A minibinder against a rhodanese domain-containing protein

The target is a rhodanese domain-containing protein from Bacteroidota.

Target sequence: MPLLEKQNKSVIEDVNVEKFSTLIAEKKVQLLDVRTPEEWQEGIINEAIKMNYYDDNFSEQLKTLNKNEPIYVYCKSGNRSRKAATQMEEMGFTKIYNLVGGFSAWRGAAKNVSK

The starting design is an 86-residue minibinder for which prediction finds no reliable position on the target.

Starting sequence: VSLREIFRFALKVLRGVSSRQLKAGGVDYIEDEVEDQLHKNGVKASPEIVHYLLFRMFREEVEEVFRKHGFSEKEIEEEMREVLSR

The predicted pose of the binder on its target:
């Protein structure tokens, strides 16, 4: 029997603002903003898909995403989005990029936001 | 909403801070984690109340958490400067 050893590498990669910006810049991507509606009023990154992490049906909303394509996820600080990334990993998503420092770090790096 | 409950969850968060998460998210990690604990326990509190509690009422406690996790006074000043400007 071959020894099937699960890769220690998670499908979740925590990335800084510069790498996150590069990754989402060159093509249409599944970019997910898991903040609250009140936080979305402050702006979003690009044309992020809005899915409130605290919504009771958050898990059902995640099922609308393509698990075989990368997910680029952020929240305010990186905390909620890391928890969401763990949930997506358990659901079978194959690659997840989490923005370290979240929307706050994005704004602090003077990156553009959209309404 | 009861300020006593908000205090309890804020103190719980401050006592159990992850060094990795604190280094990655700074003050925003602490604030987000308090909000998460409140939400999971059915306690409604505005972001303004959580902000006031942490950075006006528990400011010294927050700063001490950073020191405990190896932040320099300069790093702490930088974290608090952004928050106090909001």
């Amino acid at each position: 029997m071959p020894l099937l050893e699960k890769q220690n590498k998670s499908v979740i990669e925590d990335v800084n603002v510069e790498k996150f910006s590069t990754l989402i810049a060159e093509k249409k991507v599944q970019l997910l903003d898991v903040r609250t509606p009140e936080e979305w009023q402050e702006g979003i990154i690009n044309e992020a898909i809005k899915m409130n992490y605290y919504d009771d049906n958050f898990s059902e909303q995640l099922k609308t995403l393509n698990k075989n394509e990368p997910i680029y996820v952020y929240c305010k600080s990186g905390n909620r989005s890391r928890k969401a990334a763990t949930q997506m990993e358990e659901m079978g998503f194959t690659k997840i990029y989490n923005l370290v420092g979240g929307f706050s770090a994005w704004r602090g790096a003077a990156k553009n936001v959209s309404k | 909403v009861s300020l006593r409950e908000i205090f309890r969850f804020a103190l719980k968060v401050l006592r159990g801070v992850s060094s990795r998460q604190l280094k990655a998210g700074g003050v925003d990690y602490i604030e987000d984690e308090v909000e998460d604990q409140l939400h999971k326990n059915g306690v409604k509190a505005s972001p303004e109340i959580v902000h006031y509690l942490l950075f006006r009422m528990f400011r010294e406690e927050v700063e001490e958490v950073f020191r405990k996790h190896g932040f320099s006074e300069k790093e702490i000043e930088e974290e608090m400067r952004e928050v106090l400007s909001r």

Every structure and binding outcome here is computed, and none has been measured. Each design alters the current lead, the best design up to that point, and is compared with it.

Design 1. K40W replaces Lys40 in the binder's second helix, which has no dependable contacts while the binder lacks a pose. The change leaves the predicted hold on the target tighter, and it is carried forward. The binder now settles with Trp40 against the target's Tyr53 and Tyr54. A broad indole ring probably suits this aromatic patch better than a flexible, charged lysine does.

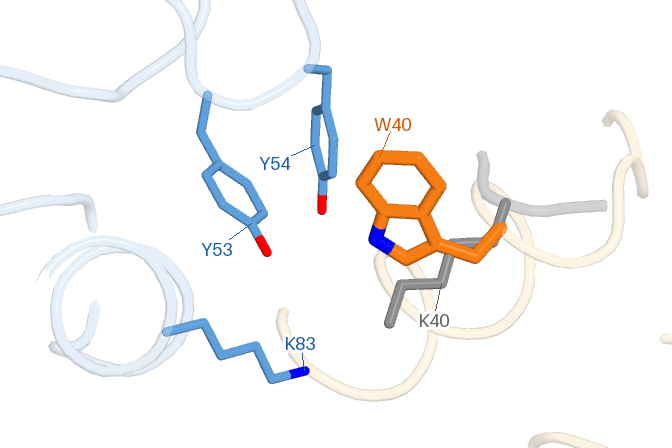
K40W is shown near the target's Tyr53, Tyr54 and Lys83, with the old side chain gray, the new one orange and target residues blue. Here and below, any dashes link polar atoms that lie close in one sampled model; only those that persist from model to model count as bonds in the text.

Design 2. Y29W changes a ring on the same helix that rests against the target's Asn79. Put simply, it makes the binder stick more tightly in the prediction, and this becomes the current lead. Trp29 keeps the contact and adds a hydrogen bond from its backbone to Asn79, while binder Asp32 also closes against that residue. The larger ring may seat the helix more snugly.

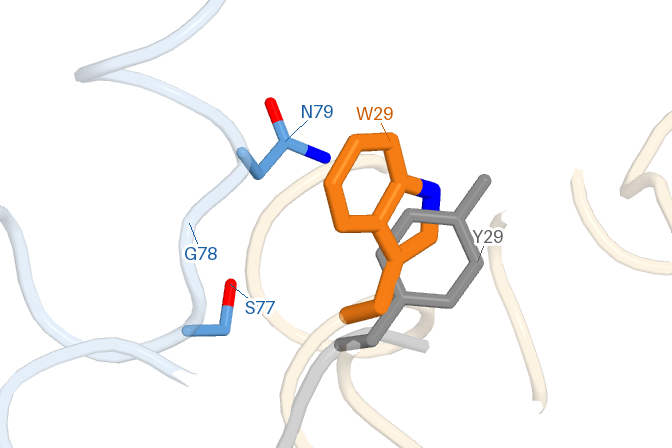
Y29W is shown with the target's Ser77, Gly78 and Asn79.

Design 3. D28E+D32S alters two binder aspartates. Asp28 hydrogen-bonds to the target's Ser104, while Asp32 forms salt bridges with target Lys76 and Arg80, hydrogen-bonds to the side chain and backbone of Ser77, and lies against Lys76 and Asn79. The model says the pair greatly weakens the interface, and no reliable pose remains. Losing the well-connected charge at position 32 is a plausible cause, though this design cannot separate the two changes.

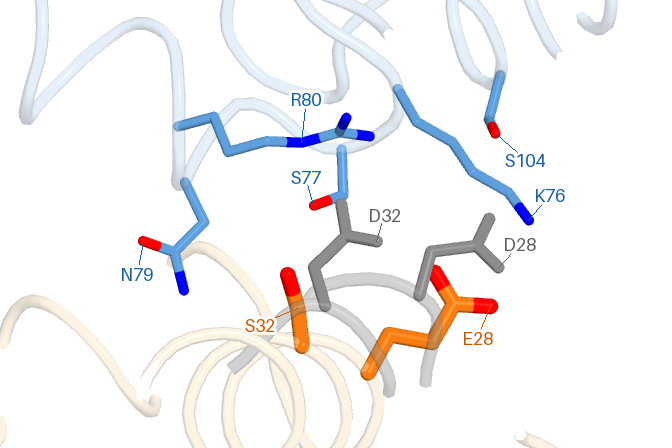
D28E+D32S is shown with the target's Lys76, Ser77, Asn79, Arg80 and Ser104.

Design 4. Consider E31D, which shortens a binder glutamate that forms a salt bridge with the target's Lys76. It worsens predicted binding and is set aside. Asp31 only grazes the lysine, apparently because it is one methylene group shorter, although the lost bridge need not be the whole explanation.

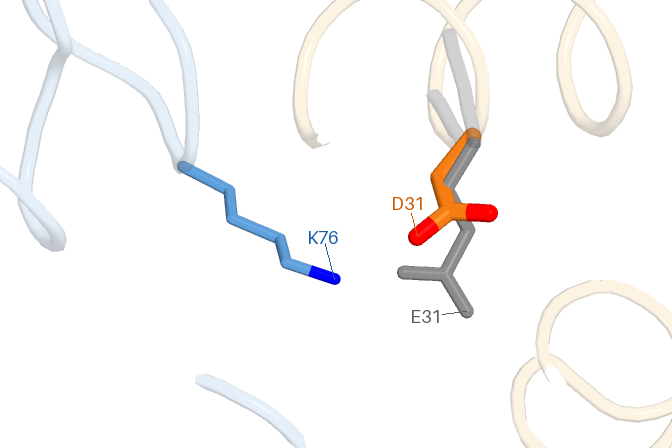
E31D is shown with the target's Lys76.

Design 5. D32Q+E35M replaces binder Asp32, with its network around the target's Lys76, Ser77, Asn79 and Arg80, and binder Glu35, which just brushes target Tyr54. The modelled hold becomes far looser, and the binder has no settled position. Glutamine can form hydrogen bonds but not salt bridges, so suspicion falls again on position 32, without clearing the methionine.

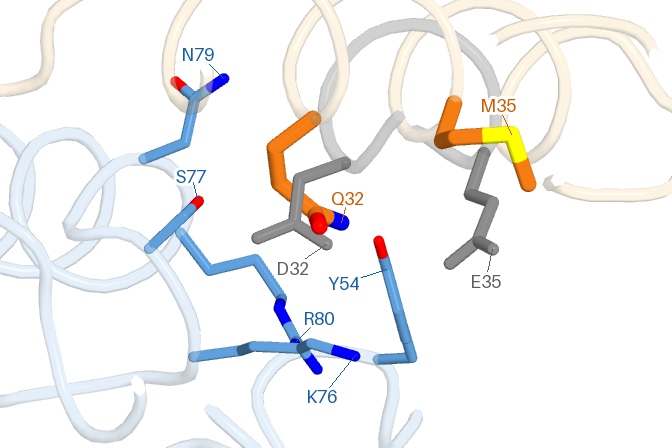
D32Q+E35M is shown with the target's Tyr54, Lys76, Ser77, Asn79 and Arg80.

Design 6. W29F puts a smaller ring in place of binder Trp29, which lies against the target's Asn79 and bonds to it through the backbone. The binder is predicted to stick less tightly, so tryptophan stays. Phe29 still touches Asn79, but the hydrogen bond is gone, as it was with tyrosine. Ring size may influence how the backbone meets the target.

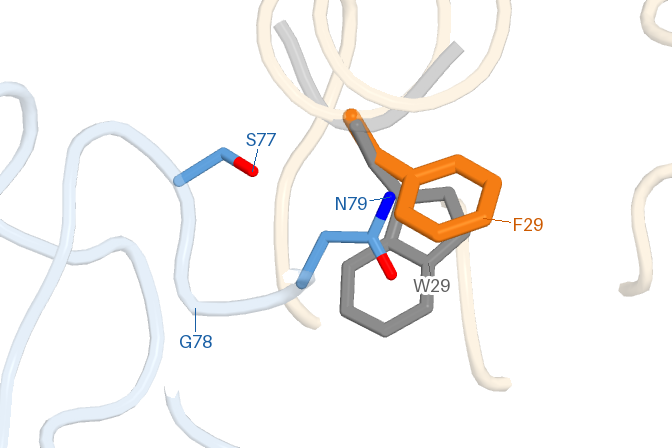
W29F is shown with the target's Ser77, Gly78 and Asn79.

Design 7. E31K+E33V removes two binder acids: Glu31, paired with the target's Lys76, and Glu33, which hydrogen-bonds to target Asn79 and forms a salt bridge with Lys83. The model says the interface weakens. Lys31 finds no lasting partner, Val33 merely rests on Asn79, and binder Asp32 loses its bridge to Lys76. Binder Arg20 gains a hydrogen bond to the backbone of target Asp14, and Arg20 and Gln21 both reach target Val100. These gains seem insufficient to offset poorer charge matching on a basic surface.

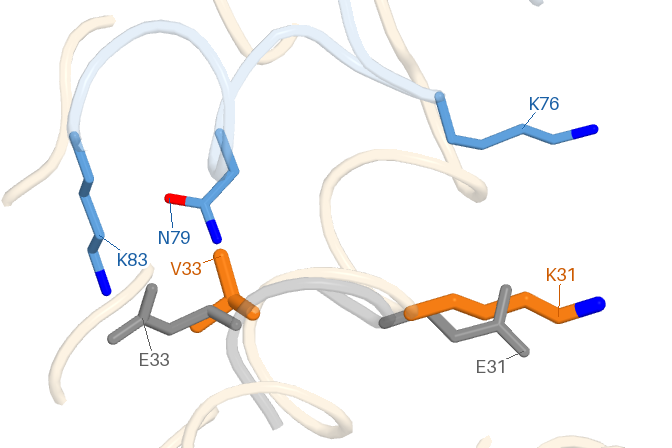
E31K+E33V is shown with the target's Lys76, Asn79 and Lys83.

Design 8. Consider E31Y, which trades the binder glutamate paired with the target's Lys76 for an aromatic ring. Predicted binding worsens sharply, and no dependable pose emerges. The ring's bulk may be awkward here, but there are no contacts from which to confirm it.

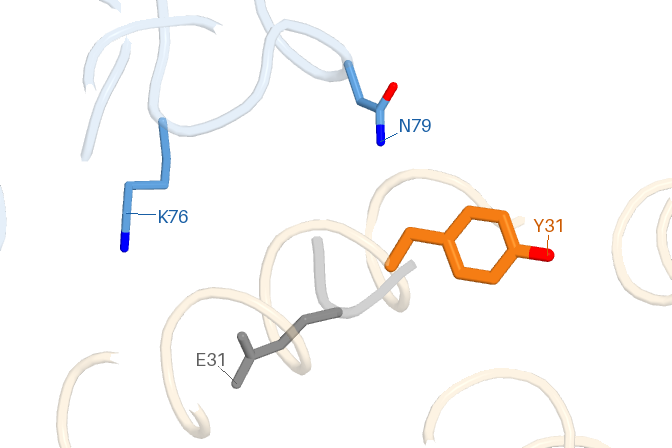
E31Y is shown with the target's Lys76 and Asn79.

Design 9. W29H replaces the binder tryptophan that lies against the target's Asn79 and bonds to it through the backbone. The computed hold is much looser, and the binder's placement becomes uncertain. Histidine is the smallest ring tried here and is fairly polar, so it probably offers too little packing surface.

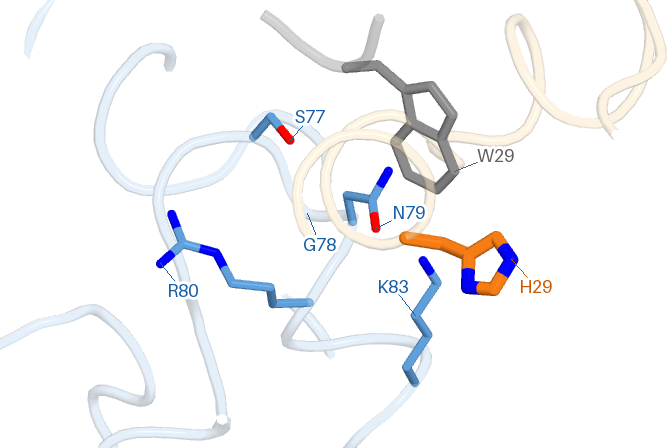
W29H is laid onto the earlier design's pose, with the target's Ser77, Gly78, Asn79, Arg80 and Lys83.

Design 10. H39Q changes binder His39, which sits against the target's Tyr54. Put simply, the binder is expected to stick far less tightly, and prediction can no longer place it. Glutamine retains some of histidine's hydrogen-bonding ability but has no ring, which suggests that the shape of the imidazole matters.

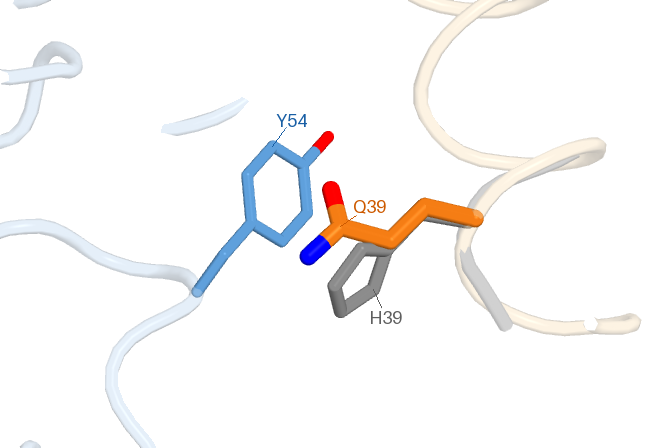
H39Q is laid onto the earlier design's pose, with the target's Tyr54.

Design 11. D32W puts tryptophan in place of the binder aspartate that engages the target's Lys76, Ser77, Asn79 and Arg80. The model says the interface weakens severely, leaving no trustworthy pose. This change stands alone, so it ties the loss to position 32. A large neutral ring is probably a poor match for a loop that offers positive charges and hydrogen-bond donors to a small carboxylate.

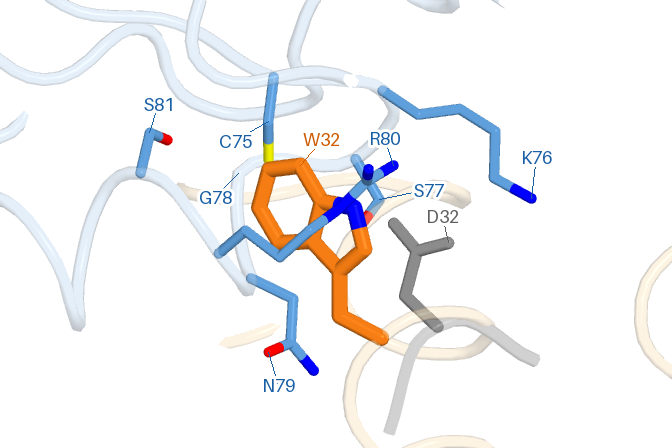
D32W is laid onto the earlier design's pose, with the target's loop and adjoining residues from Cys75 to Ser81.

Design 12. Consider E33D, which shortens the binder glutamate that reaches the target's Asn79 and Lys83. Predicted binding becomes far worse, and the pose is lost, so retaining the charge is not enough. Valine here kept a pose in design 7, suggesting more than lost reach: aspartate may also misplace its charge or support the helix poorly.

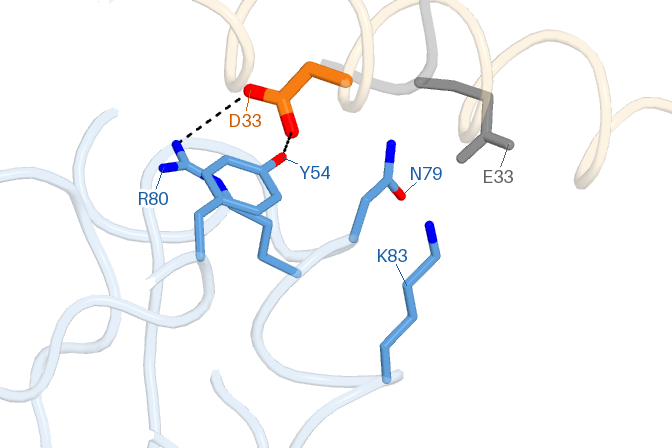
E33D is shown with the target's Tyr54, Asn79, Arg80 and Lys83.

Design 13. E31Q+E35D neutralizes binder Glu31, the partner of the target's Lys76, and shortens binder Glu35, which grazes target Tyr54. The pair leaves the predicted hold tighter, and both changes enter the current lead. Gln31 has no lasting target contact, Asp35 still only grazes Tyr54, and binder Asp32 loses its packing and salt bridge with Lys76. The contacts do not explain the gain, and neither change can claim it alone. Evidently the bridge from position 31 is dispensable in this setting.

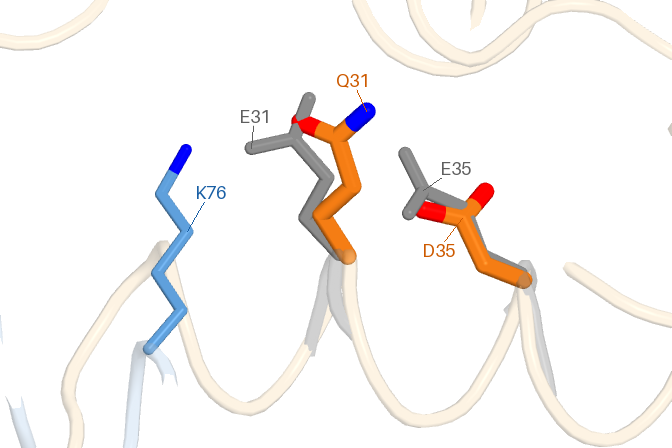
E31Q+E35D is shown with the target's Lys76.

Design 14. H39Y offers a larger ring in place of the binder histidine that rests on the target's Tyr54. The binder is predicted to stick much less tightly and has no reliable position. With both glutamine and tyrosine disfavored, the site seems to need histidine's particular size and polarity, and not simply an aromatic group.

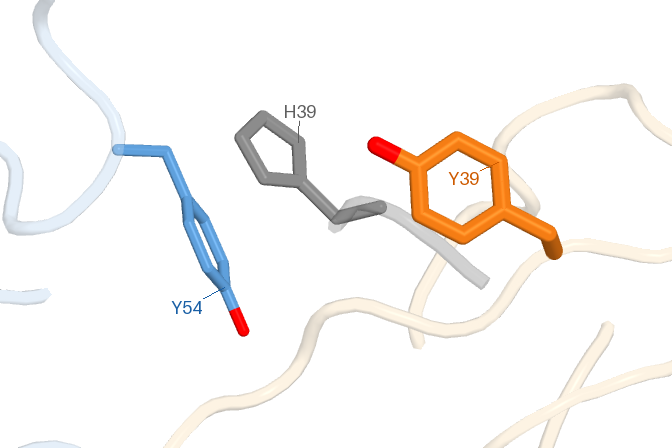
H39Y is laid onto the earlier design's pose, with the target's Tyr54.

Design 15. V27A+V43I changes binder Val27, in the second helix, and Val43, in a loop, neither of which steadily touches the target. The model says the pair strengthens the interface, and it becomes the current lead. The new residues make no steady target contact either, but binder Gln21 gains a hydrogen bond to target Asp14, and the backbone bond from Trp29 to target Asn79, which had lapsed, returns. The effect is presumably indirect, perhaps through the binder's own packing, and cannot be assigned to either change.

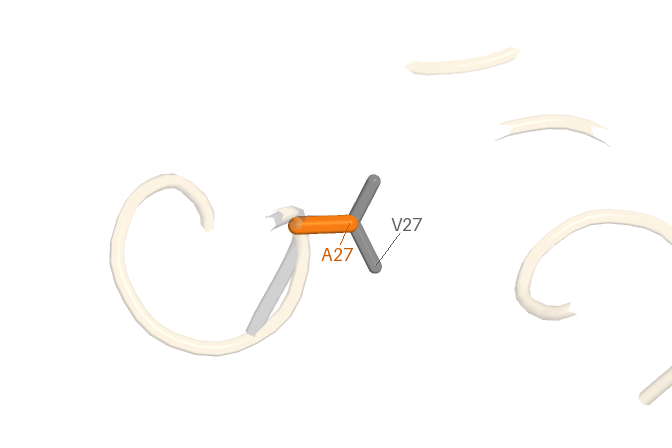
V27A is shown, with no target residue close enough to be drawn.

Design 16. Consider G16E+D28E. Gly16, in the binder's first helix, has no regular target contact, while binder Asp28 now lies against the target's Lys76, forms a salt bridge with it and hydrogen-bonds to Ser104. Predicted binding worsens greatly. Glu16 finds no partner, and Glu28 keeps only the Ser104 bond. Binder Gln21 also loses target Asp14, and binder Ala24 leaves target Val100, suggesting that this end of the interface shifts.

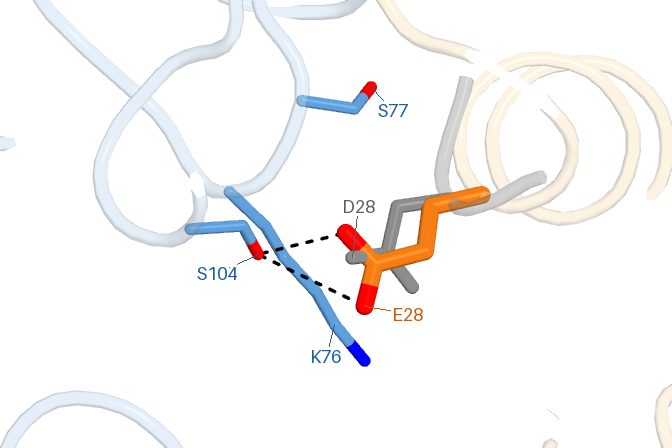
D28E is shown with the target's Lys76, Ser77 and Ser104.

Design 17. D28E alone lengthens the binder aspartate that links the target's Lys76 and Ser104. It leaves the modelled hold far looser. Glu28 again keeps Ser104 but loses Lys76, and the bond from binder Gln21 to target Asp14 disappears. This change is therefore sufficient for a large loss, probably because the longer side chain cannot position its carboxylate for both partners.

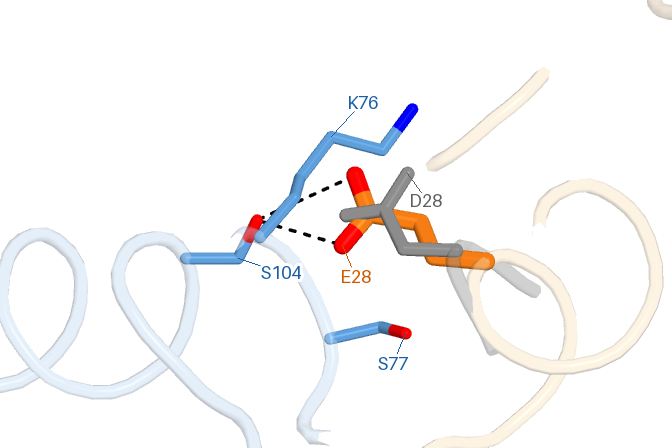
D28E is shown with the target's Lys76, Ser77 and Ser104.

Design 18. D28S+E33V removes the charges of binder Asp28, which engages the target's Lys76 and Ser104, and binder Glu33, which engages target Asn79 and Lys83. Put simply, the binder sticks far less tightly in the prediction. Ser28 still touches both partners but cannot form a salt bridge, and Val33 only brushes Asn79. Binder Asp32 gains packing on target Ser77, but the hydrogen bonds from Gln21 and Trp29 are lost, as is the packing of binder Asp36 on target Lys83. Giving up two salt bridges is a likely cause, with each change's share unknown.

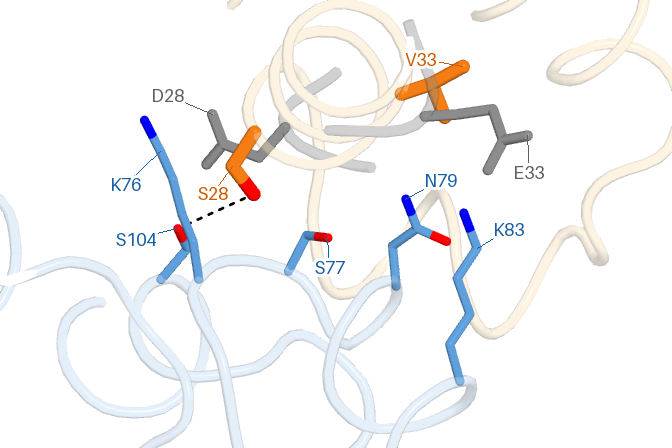
D28S+E33V is shown with the target's Lys76, Ser77, Asn79, Lys83 and Ser104.

Design 19. Q21E adds a charge to the binder loop residue that hydrogen-bonds to the target's Asp14. The model says the interface stays about as strong, and the current lead is retained. Glu21 leaves the like-charged Asp14 and instead lies against target Arg82, forming a salt bridge. One polar contact appears to replace another of similar value.

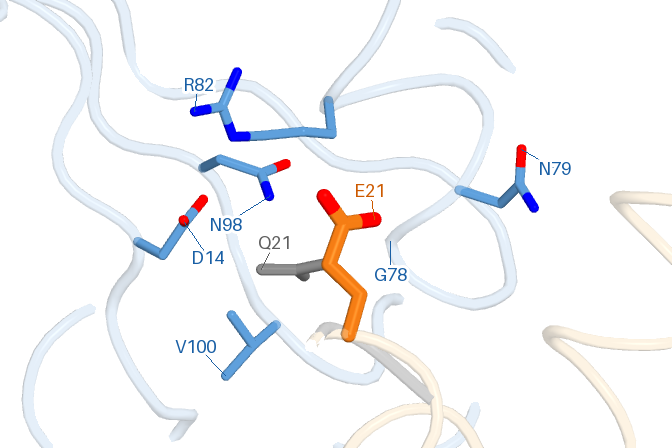
Q21E is shown with the target's Asp14, Gly78, Asn79, Arg82, Asn98 and Val100.

The best design overall is design 15, which carries V27A+Y29W+E31Q+E35D+K40W+V43I. It is predicted to bind far better than the starting design, and its interface is modelled with confidence.

Final sequence: VSLREIFRFALKVLRGVSSRQLKAGGADWIQDEVDDQLHWNGIKASPEIVHYLLFRMFREEVEEVFRKHGFSEKEIEEEMREVLSR

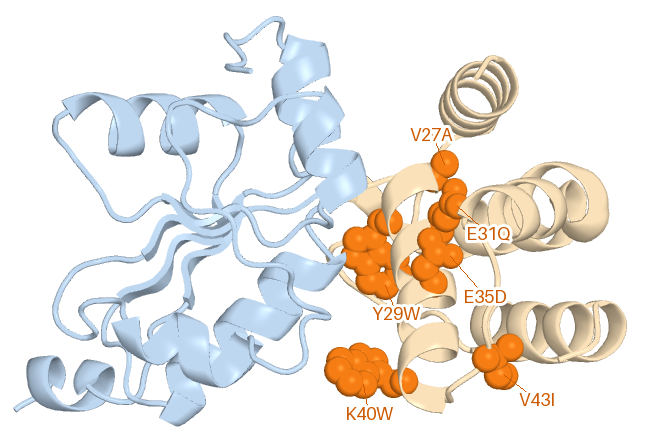
The whole final complex is shown with the target pale blue, the binder pale orange and the side chains that differ from the start as orange spheres.

The predictions favor a binder helix that presents precisely sized acids to the target's basic surface. Binder Asp28 serves target Lys76 and Ser104, Asp32 serves Ser77, Asn79 and Arg80, and Glu33 serves Asn79 and Lys83. Binder Asp36, never varied, engages target Tyr54 and Lys83. Three binder rings support these polar contacts: Trp29 on target Asn79, His39 on Tyr54, and Trp40 on Tyr53 and Tyr54.

At the edge, binder Ala24 rests on target Val100, and position 21 accepts glutamine or glutamate. Gln31 with Asp35, and Ala27 with Ile43, are favored as pairs despite making little direct contact. Binder Arg86 lies near the like-charged target Lys76, a possible weakness that remains untested.

The predictions argue against exchanging aspartate and glutamate at binder positions 28 and 33, removing the acids at 28, 32 and 33, using a smaller ring at 29, replacing His39 with glutamine or tyrosine, or placing aspartate or tyrosine at 31. On this target they reward side-chain length and shape as well as complementary charge.